Mutational analysis of a minibinder against a phage virion morphogenesis protein

The target was a phage virion morphogenesis protein from Methylobacterium. Its binding site combined an exposed β-strand edge with a hydrophobic helical surface bordered by charged residues.

Target sequence: MAVGIDFTLTQSDLRRLSKRLEGLISKAKNLSPFFDDSAAYMVNVVQNRIYRTKRGPDGQKWPKLSQTTIDIKGSSGILYQTGELGRSVHVDSQDRSGFIIVADAPYAGYMQNGVKKTGGFIKNKVVPARPFMGISERNIKVISKMLKDHMAGKTGSSMVTGAGGFE

Starting 79-residue minibinder: MKKKGLPNIYVSRQNVVQLLLFEELMDELKKHPDNISKKNAKKIFKKIFKEPIDPEDDLADYLKKQIKEFKKLVKKTYQ

Computed backbone of the complex, before any changes:
């Protein structure tokens, strides 16, 4: 045993881990295709929250959403439309360094974070948060599988199937 | 401009590399005769993979650096 309570692996265990990591060097390919696939997956996840489940990344169901209007000082008001919000979700950037997904509907920030009382700029008293943008533990598991498949050289459209994969 | 302040998800190469390394550790820990908790696995991970990811490194370069430091750790620990 190498280290008391903090380190329980044997030398043999660590040598095997070292060999696994060395094997990854030969398999360390450009991550751009993986980011392409995982970004597309996450767009679908976020859109599924908006269109279908009406639940945040933590699984909590949104307050009921009809047609919600927010009055902003100097404008007539912003109407929440799930179609517009969902269509605004897209990959903003993707390259070998990572990806960014954004929602750019005018009210996206208010939808995500809610609105607490405002005195002059936003006239609505309270708009509860309806979060849609985030990565859940389920999403991390799906992305981990995609990463392992990428490192193993698997190809094609082998994205996670079923509705549960998009939560 | 339009991008700043908007709701977003950012997944970096650094996030992915750490995820990959943790999953390799977890796969190896499944072979361990004792059942190692995820909490202890995270502690082990932090002790093994101390070096920060250089933003300029690709995955292969980062892995080479980590394996070099890992082998030094093994040698020092089990001498």
């Amino acid at each position: 045993m190498a280290v008391g309570i903090d380190f329980t692996l044997t030398q043999s265990d660590l040598r095997r881990l070292s060999k696994r990591l060395e094997g990854l060097i030969s398999k360390a390919k450009n991550l751009s295709p993986f980011f392409d696939d995982s970004a597309a997956y996450m767009v679908n996840v976020v859109q599924n929250r908006i269109y279908r489940t009406k639940r945040g990344p933590d699984g909590q169901k949104w307050p009921k959403l009809s047609q919600t209007t927010i009055d902003i000082k100097g404008s007539s008001g912003i109407l929440y439309q799930t179609g517009e919000l969902g269509r605004s979700v897209h990959v903003d950037s993707q390259d070998r360094s990572g990806f960014i997904i954004v929602a750019d509907a005018p009210y996206a920030g208010y939808m995500q974070n809610g609105v607490k009382k405002t005195g002059g700029f936003i006239k609505n008293k309270v708009v509860p948060a309806r979060p849609f943008m985030g990565i859940s533990e389920r999403n991390i598991k799906v992305i981990s599988k995609m990463l392992k498949d990428h490192m193993a050289g698997k190809t094609g459209s082998s994205m996670v199937t079923g509705a549960g994969g998009f939560e | 401009m339009k991008k700043k302040g908007l709701p977003n998800i950012y997944v970096s190469r650094q996030n992915v590399v750490q995820l990959l390394l943790f999953e390799e550790l977890m796969d190896e820990l499944k072979k361990h005769p004792d059942n190692i908790s995820k909490k202890n696995a995270k502690k082990i991970f932090k002790k093994i993979f101390k070096e920060p990811i250089d933003p300029e490194d690709d995955l292969a370069d980062y892995l080479k650096k980590q394996i070099k430091e890992f082998k030094k750790l093994v040698k020092k620990t089990y001498q």

All structures were predicted, and effects on binding were computed from them rather than measured. Initially, binder residues 7–13 ran along target residues 97–103, while the binder's first and third helices lay against target helices. Each mutant was made from, and compared with, the best design so far, termed the template. Mutations always refer to the binder.

The first mutant combined L6I, R13K and Y78F. Leu6 had touched target Val102 and Asp104, Arg13 target Leu31 and Ser97, and Tyr78 had hydrogen-bonded to the target backbone at Leu9 and Gln11. The mutant was predicted to be affinity-enhancing and became the template. Ile6 retained Val102, Lys13 retained Ser97, and Phe78 kept its packing without the hydrogen bonds. Binder Glu24 gained packing against target Arg20, but the contacts did not clearly explain the gain or single out one mutation.

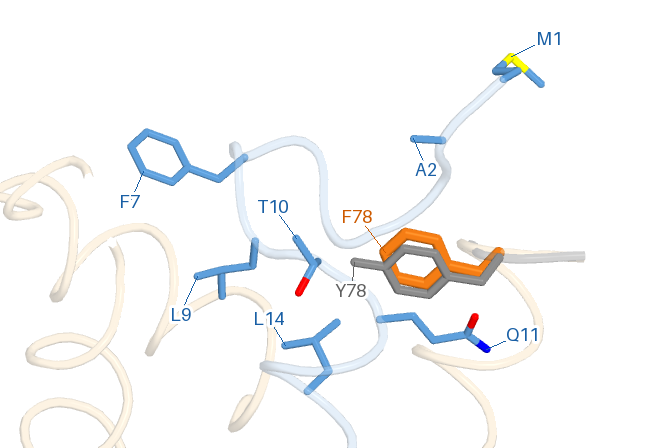
Y78F near target Leu9, Thr10, Gln11 and Leu14, with the old side chain gray, the new one orange and target residues blue. Dashes in these pictures mark polar contacts in a single prediction; the text goes by what most predictions agree on, which may be fewer bonds.

D27L replaced a first-helix aspartate that formed salt bridges with target Arg20 and Lys148. The modelled grip on the target loosened. Leucine rested against Arg20 but could pair with neither charge, which probably accounted for the loss.

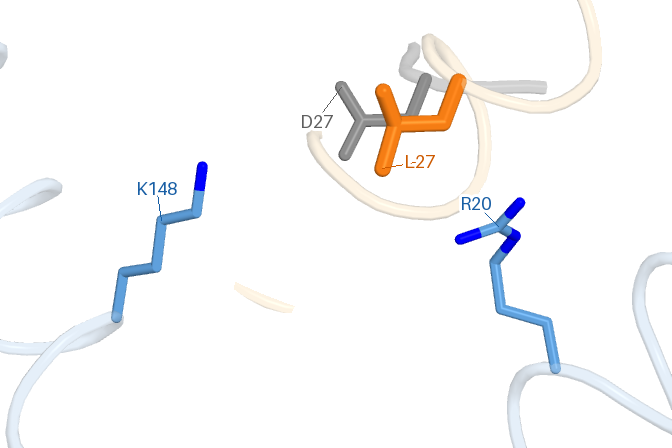
D27L with target Arg20 and Lys148.

N8Q, K31E and D34E came together. Strand residue Asn8 had grazed target Ile100 through Val102, first-helix Lys31 lay near the like charges of target Arg16 and Arg20, and loop residue Asp34 skimmed target Thr8. With these introduced, the predicted verdict was severe impairment. Glu31 gained a salt bridge to Arg20, but binder Glu24, His32 and Phe49 lost contacts, which may have outweighed it.

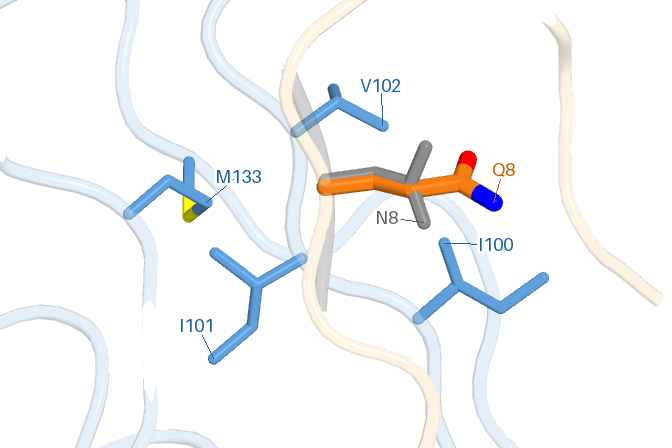
N8Q with target Ile100, Ile101, Val102 and Met133.

N8Q was then made alone at the same lightly engaged strand position. This mutant showed essentially unchanged predicted binding and was not retained. Gln8 lay against target Ile100 and Val102, while binder Ile6 lost Val102. The preceding loss therefore probably involved K31E, D34E or the combination.

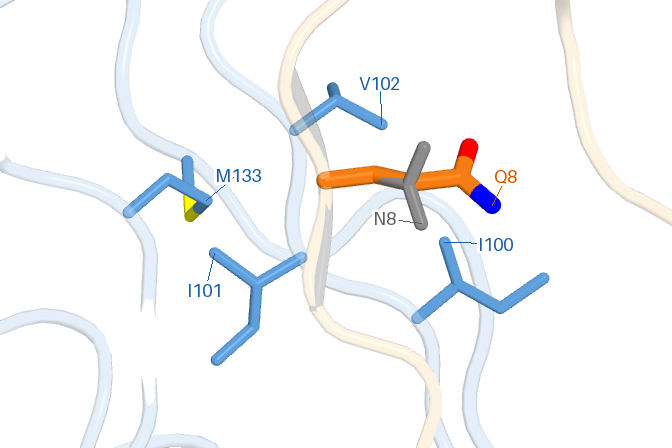
N8Q beside target Ile100 through Val102 and Met133.

E23V altered a first-helix glutamate salt-bridged to target Lys148. The prediction classed it as strongly affinity-lowering. Valine touched target Ser144 and Lys148 without pairing charges, and binder Glu28 also lost its bridge to target Arg16, suggesting that Glu23 helped to position the helix.

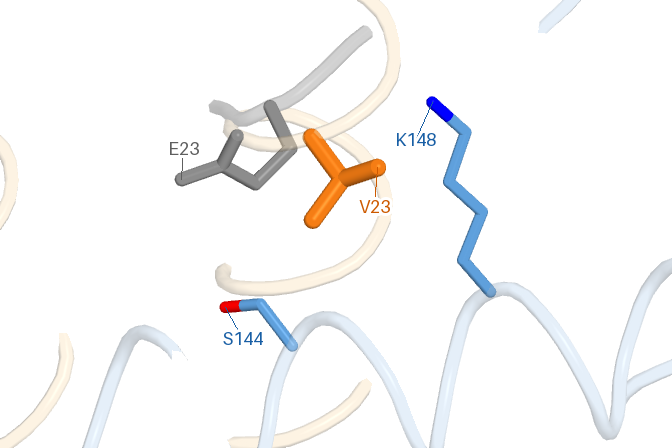
E23V with target Ser144 and Lys148.

The next mutant carried I6V, E24H and K47R. Ile6 had contacted target Val102, first-helix Glu24 bridged to target Arg20 and touched target Leu24, and second-helix Lys47 brushed target Gly4 and Asp6. The computed grip loosened greatly. Val6 kept its contact, Arg47 had no stable partner, and His24 retained only Leu24. Loss of the salt bridge was a plausible cause, although it was not isolated.

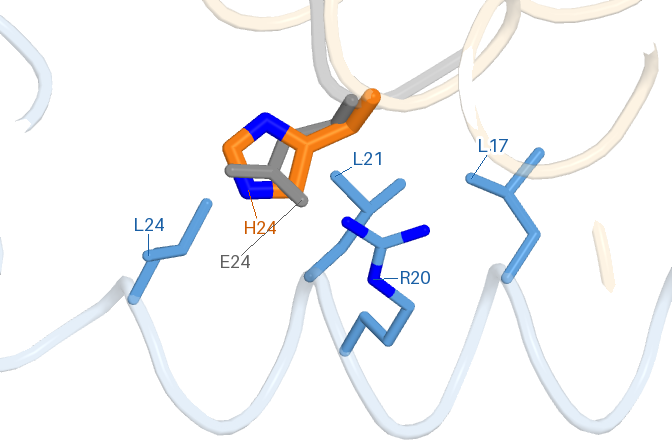
E24H with target Leu17, Arg20, Leu21 and Leu24.

L19Y, H32Y and N40R changed a first-helix contact with target Ser144, a loop hydrogen bond to the backbone of target Thr8, and a second-helix contact with target Phe7, respectively. The computed verdict was a large impairment. Tyr19 stayed on Ser144, Tyr32 moved to target Leu9 and Asp13, and Arg40 was disengaged. Binder Glu23 lost its bridge to target Lys148, possibly because the bulkier residues disturbed the seating of the helix.

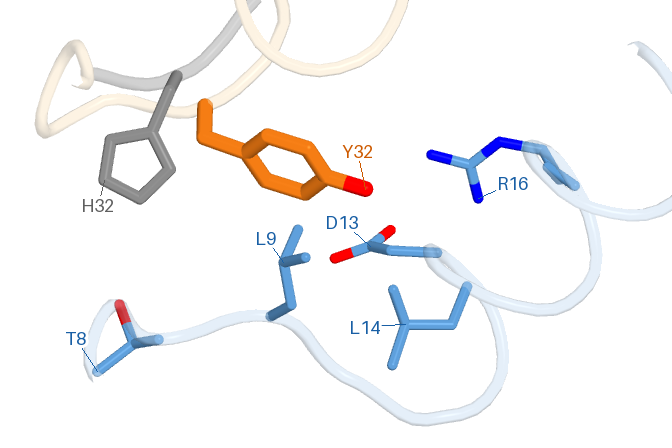
H32Y with target Thr8, Leu9 and Asp13.

N8S shortened the asparagine that lightly touched the target strand. The mutant showed about the same predicted binding, and the template was kept. Ser8 contacted target Val102. Tolerance of both serine and glutamine was consistent with a strand held mainly through its backbone and neighbouring residues.

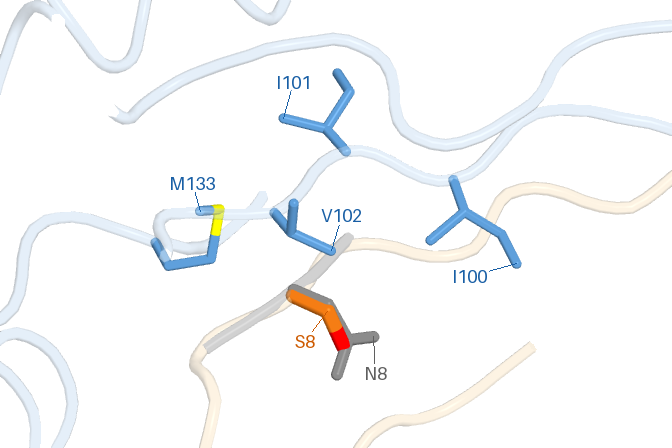
N8S with target Ile100, Ile101, Val102 and Met133.

K47F placed an aromatic ring where lysine had grazed target Gly4 and Asp6. It was predicted to be strongly affinity-lowering. Phe47 found no stable partner, and binder Glu24, Glu28 and His32 lost contacts with target Arg20, Arg16 and Thr8, respectively. The effect appeared indirect, since the local contacts did not explain its size.

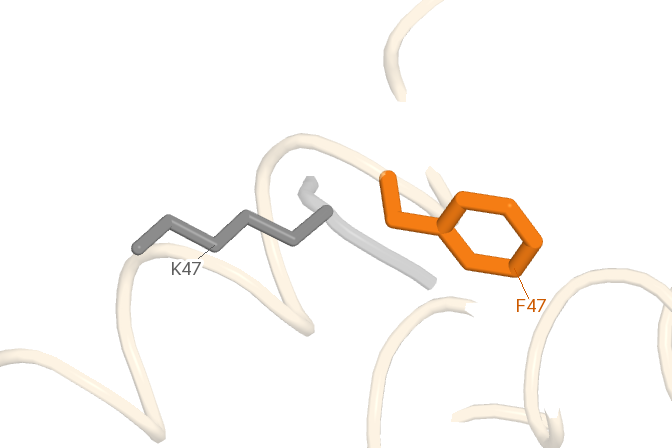
K47F, with the old binder superimposed on the new pose.

N8M, E28M and K47D altered two marginal contacts together with first-helix Glu28, which bridged to target Arg16 and Arg20 and lay against target Leu17. The modelled grip weakened sharply. The binder shifted, with Met8 on target Ile100 and Val102, Met28 on target Leu9, and Asp47 free. The lost salt bridges probably contributed, although position 47 had also proved sensitive alone.

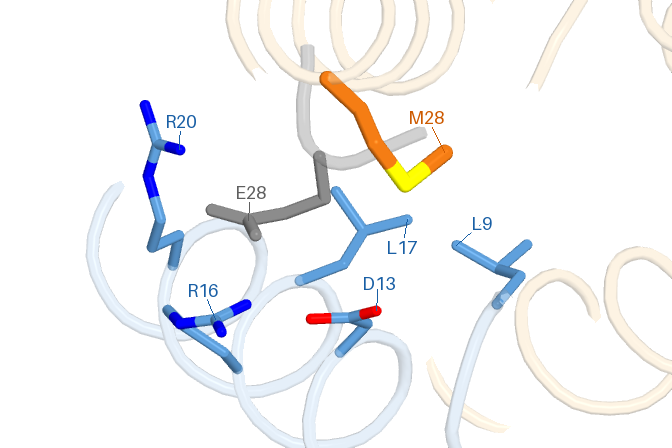
E28M with target Leu9, Arg16, Leu17 and Arg20.

V16A, N40E and F45Y followed. First-helix Val16 had nestled against target Phe34, Phe35 and Leu147; in the second helix, Asn40 touched target Phe7 and Phe45 had no lasting target contact. With all three introduced, binding was expected to be greatly impaired. Ala16 reached only Phe35, and neither Glu40 nor Tyr45 engaged the target. An underfilled hydrophobic pocket was one likely contributor.

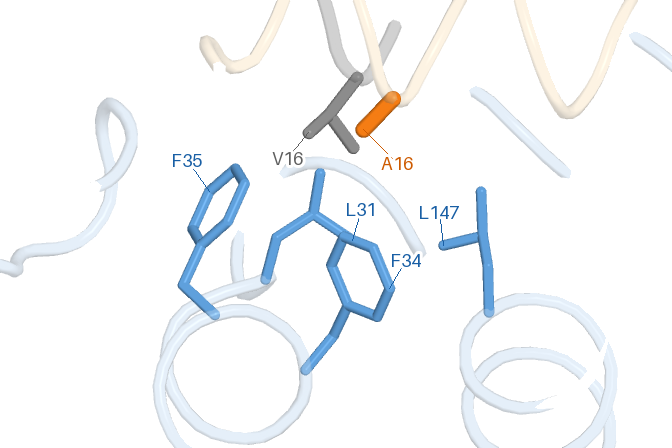
V16A with target Leu31, Phe34, Phe35 and Leu147.

Y10E, E24K and F70V replaced the strand tyrosine on target Ile100, the glutamate paired with target Arg20, and a third-helix phenylalanine on target Leu14, Leu17 and Ser18. The mutant showed greatly reduced predicted binding. Glu10 still touched Ile100, but Lys24 and Val70 were disengaged and the binder moved. Charge reversal near Arg20 and lost hydrophobic bulk could both have contributed.

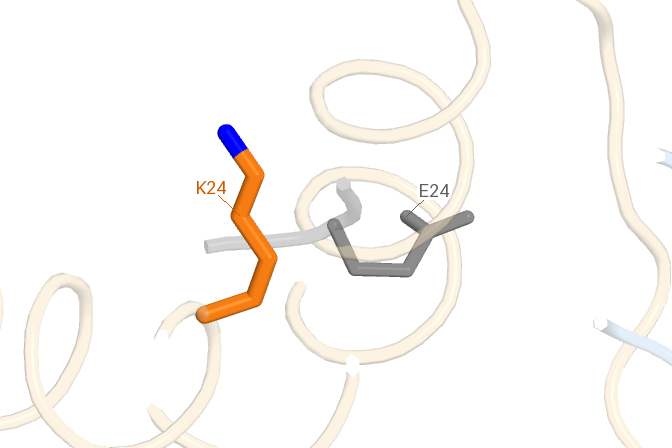
E24K, with the old binder superimposed on the new pose.

A60S added a hydroxyl to a third-helix alanine in glancing contact with target Ile25 and Ala28. It was predicted to be affinity-enhancing and was carried into the template. Ser60 itself made no stable target contact, but the binder repositioned. Its Lys13 hydrogen-bonded to the backbone of target Ala28, and binder Leu21 met target Leu21 and Leu24, while binder Leu19, Glu23 and Glu24 lost some packing. The benefit probably arose from this rearrangement.

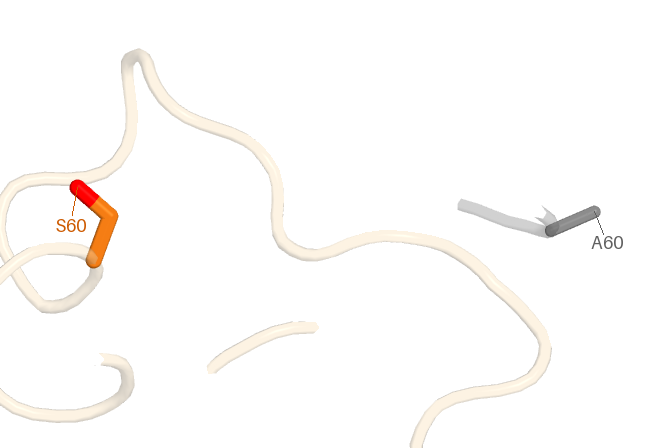
A60S, with the old binder superimposed on the new pose.

S12Q lengthened a strand serine that skimmed target Phe35, Ser97 and Gly98. The modelled grip neither tightened nor loosened appreciably, and serine was kept. Glutamine made the same marginal contacts, apparently adding nothing to the interface.

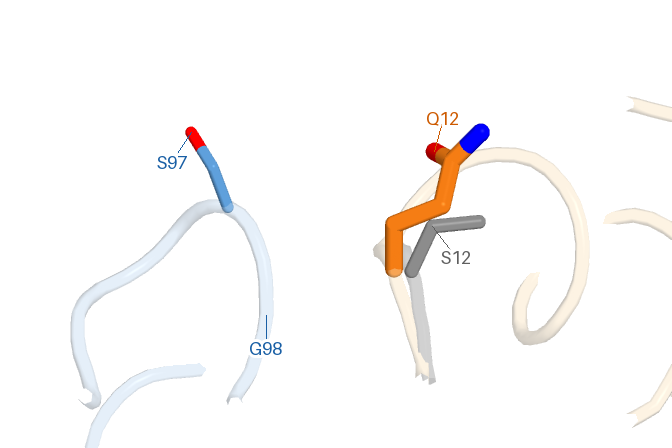
S12Q with target Ser97 and Gly98.

K2I, S12F and V17Y changed a loop lysine without a stable target partner, the same serine, and a first-helix valine that grazed target Ala28 and Leu31. The predicted verdict was severe impairment. Ile2 remained free, Phe12 met target Ser97 and Tyr17 met Leu31, but binder Lys13 lost its hydrogen bond to Ala28. The two rings may have crowded the junction of strand and helix.

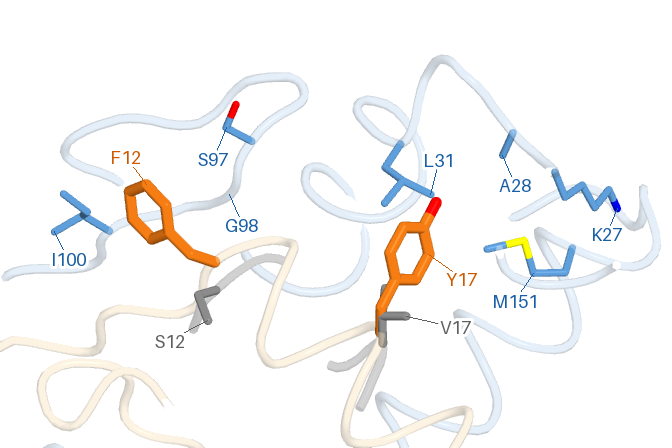
S12F and V17Y with target Ala28, Leu31, Ser97 and Gly98.

K65N replaced a third-helix lysine salt-bridged to target Glu137. The mutant showed little change in predicted binding and was not adopted. Asn65 made no lasting contact, suggesting that this bridge contributed little, as is common for solvent-exposed ion pairs.

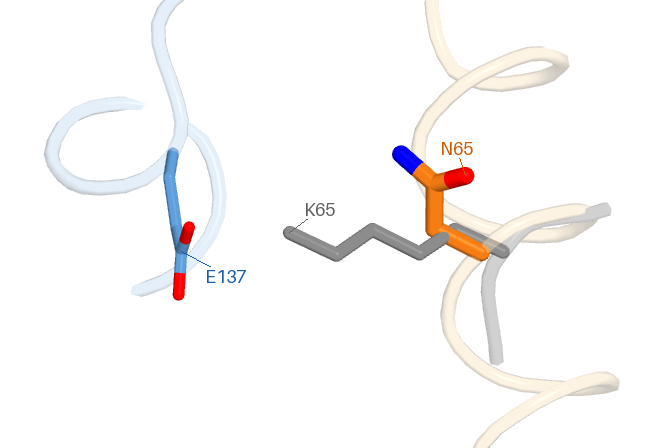
K65N with target Glu137.

L21V, E24D and K47A were combined. Binder Leu21 had contacted target Leu21, Leu24 and Ile25, Glu24 bridged to target Arg20, and Lys47 now brushed target Glu22. The mutant was predicted to be affinity-preserving, and the template stood. Val21 lost only Leu24, Ala47 stayed marginal, and Asp24 kept the salt bridge. Alongside the histidine and lysine mutants, this suggested that charge mattered more than length at position 24, although none of these mutations was tested alone.

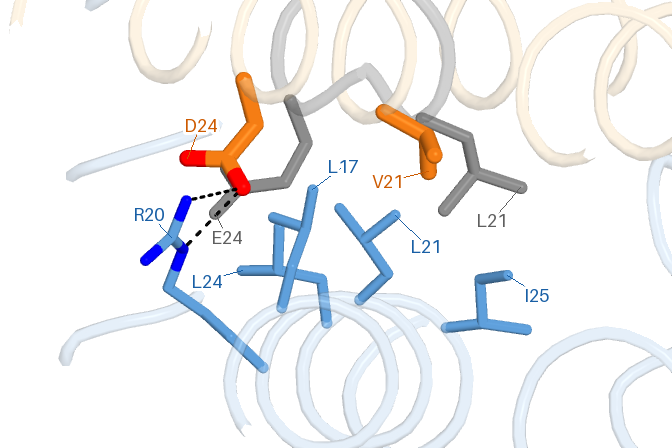
E24D and L21V with target Arg20, Leu21, Leu24 and Ile25.

The best design carried L6I, R13K, A60S and Y78F. It was predicted to bind far better than the starting design, with a confidently modelled interface.

Final sequence: MKKKGIPNIYVSKQNVVQLLLFEELMDELKKHPDNISKKNAKKIFKKIFKEPIDPEDDLSDYLKKQIKEFKKLVKKTFQ

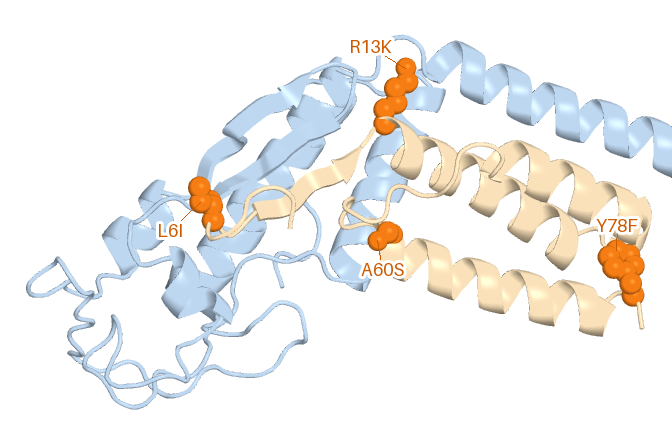
The final complex, with the target pale blue, the binder pale orange and side chains that differ from the start as orange spheres.

Overall, the predictions favored a binder that paired its backbone with target Ala103, Ile101, Phe99 and Ser97 through Pro7, Ile9, Val11 and Lys13. They also favored aliphatic side chains at binder positions 16, 20 and 21, covering target Phe34, Leu147, Met151, Leu21 and Leu24. Acidic residues were preferred at binder positions 23, 24, 27 and 28, near target Arg20 and Lys148, with single-mutation evidence for 23 and 27 obtained before the binder repositioned. In the final arrangement, obtained with serine at position 60, binder Ile44 covered target Leu14 and Leu17, and binder Leu59 and Tyr62 met target Ile140. Binder positions 8, 12 and 65 tolerated polar replacements. The predictions disfavored removing the first helix's acidic charges or placing phenylalanine at 47 and, on the weaker evidence of combined mutations, shrinking Val16 or adding aromatic bulk at 12 and 17.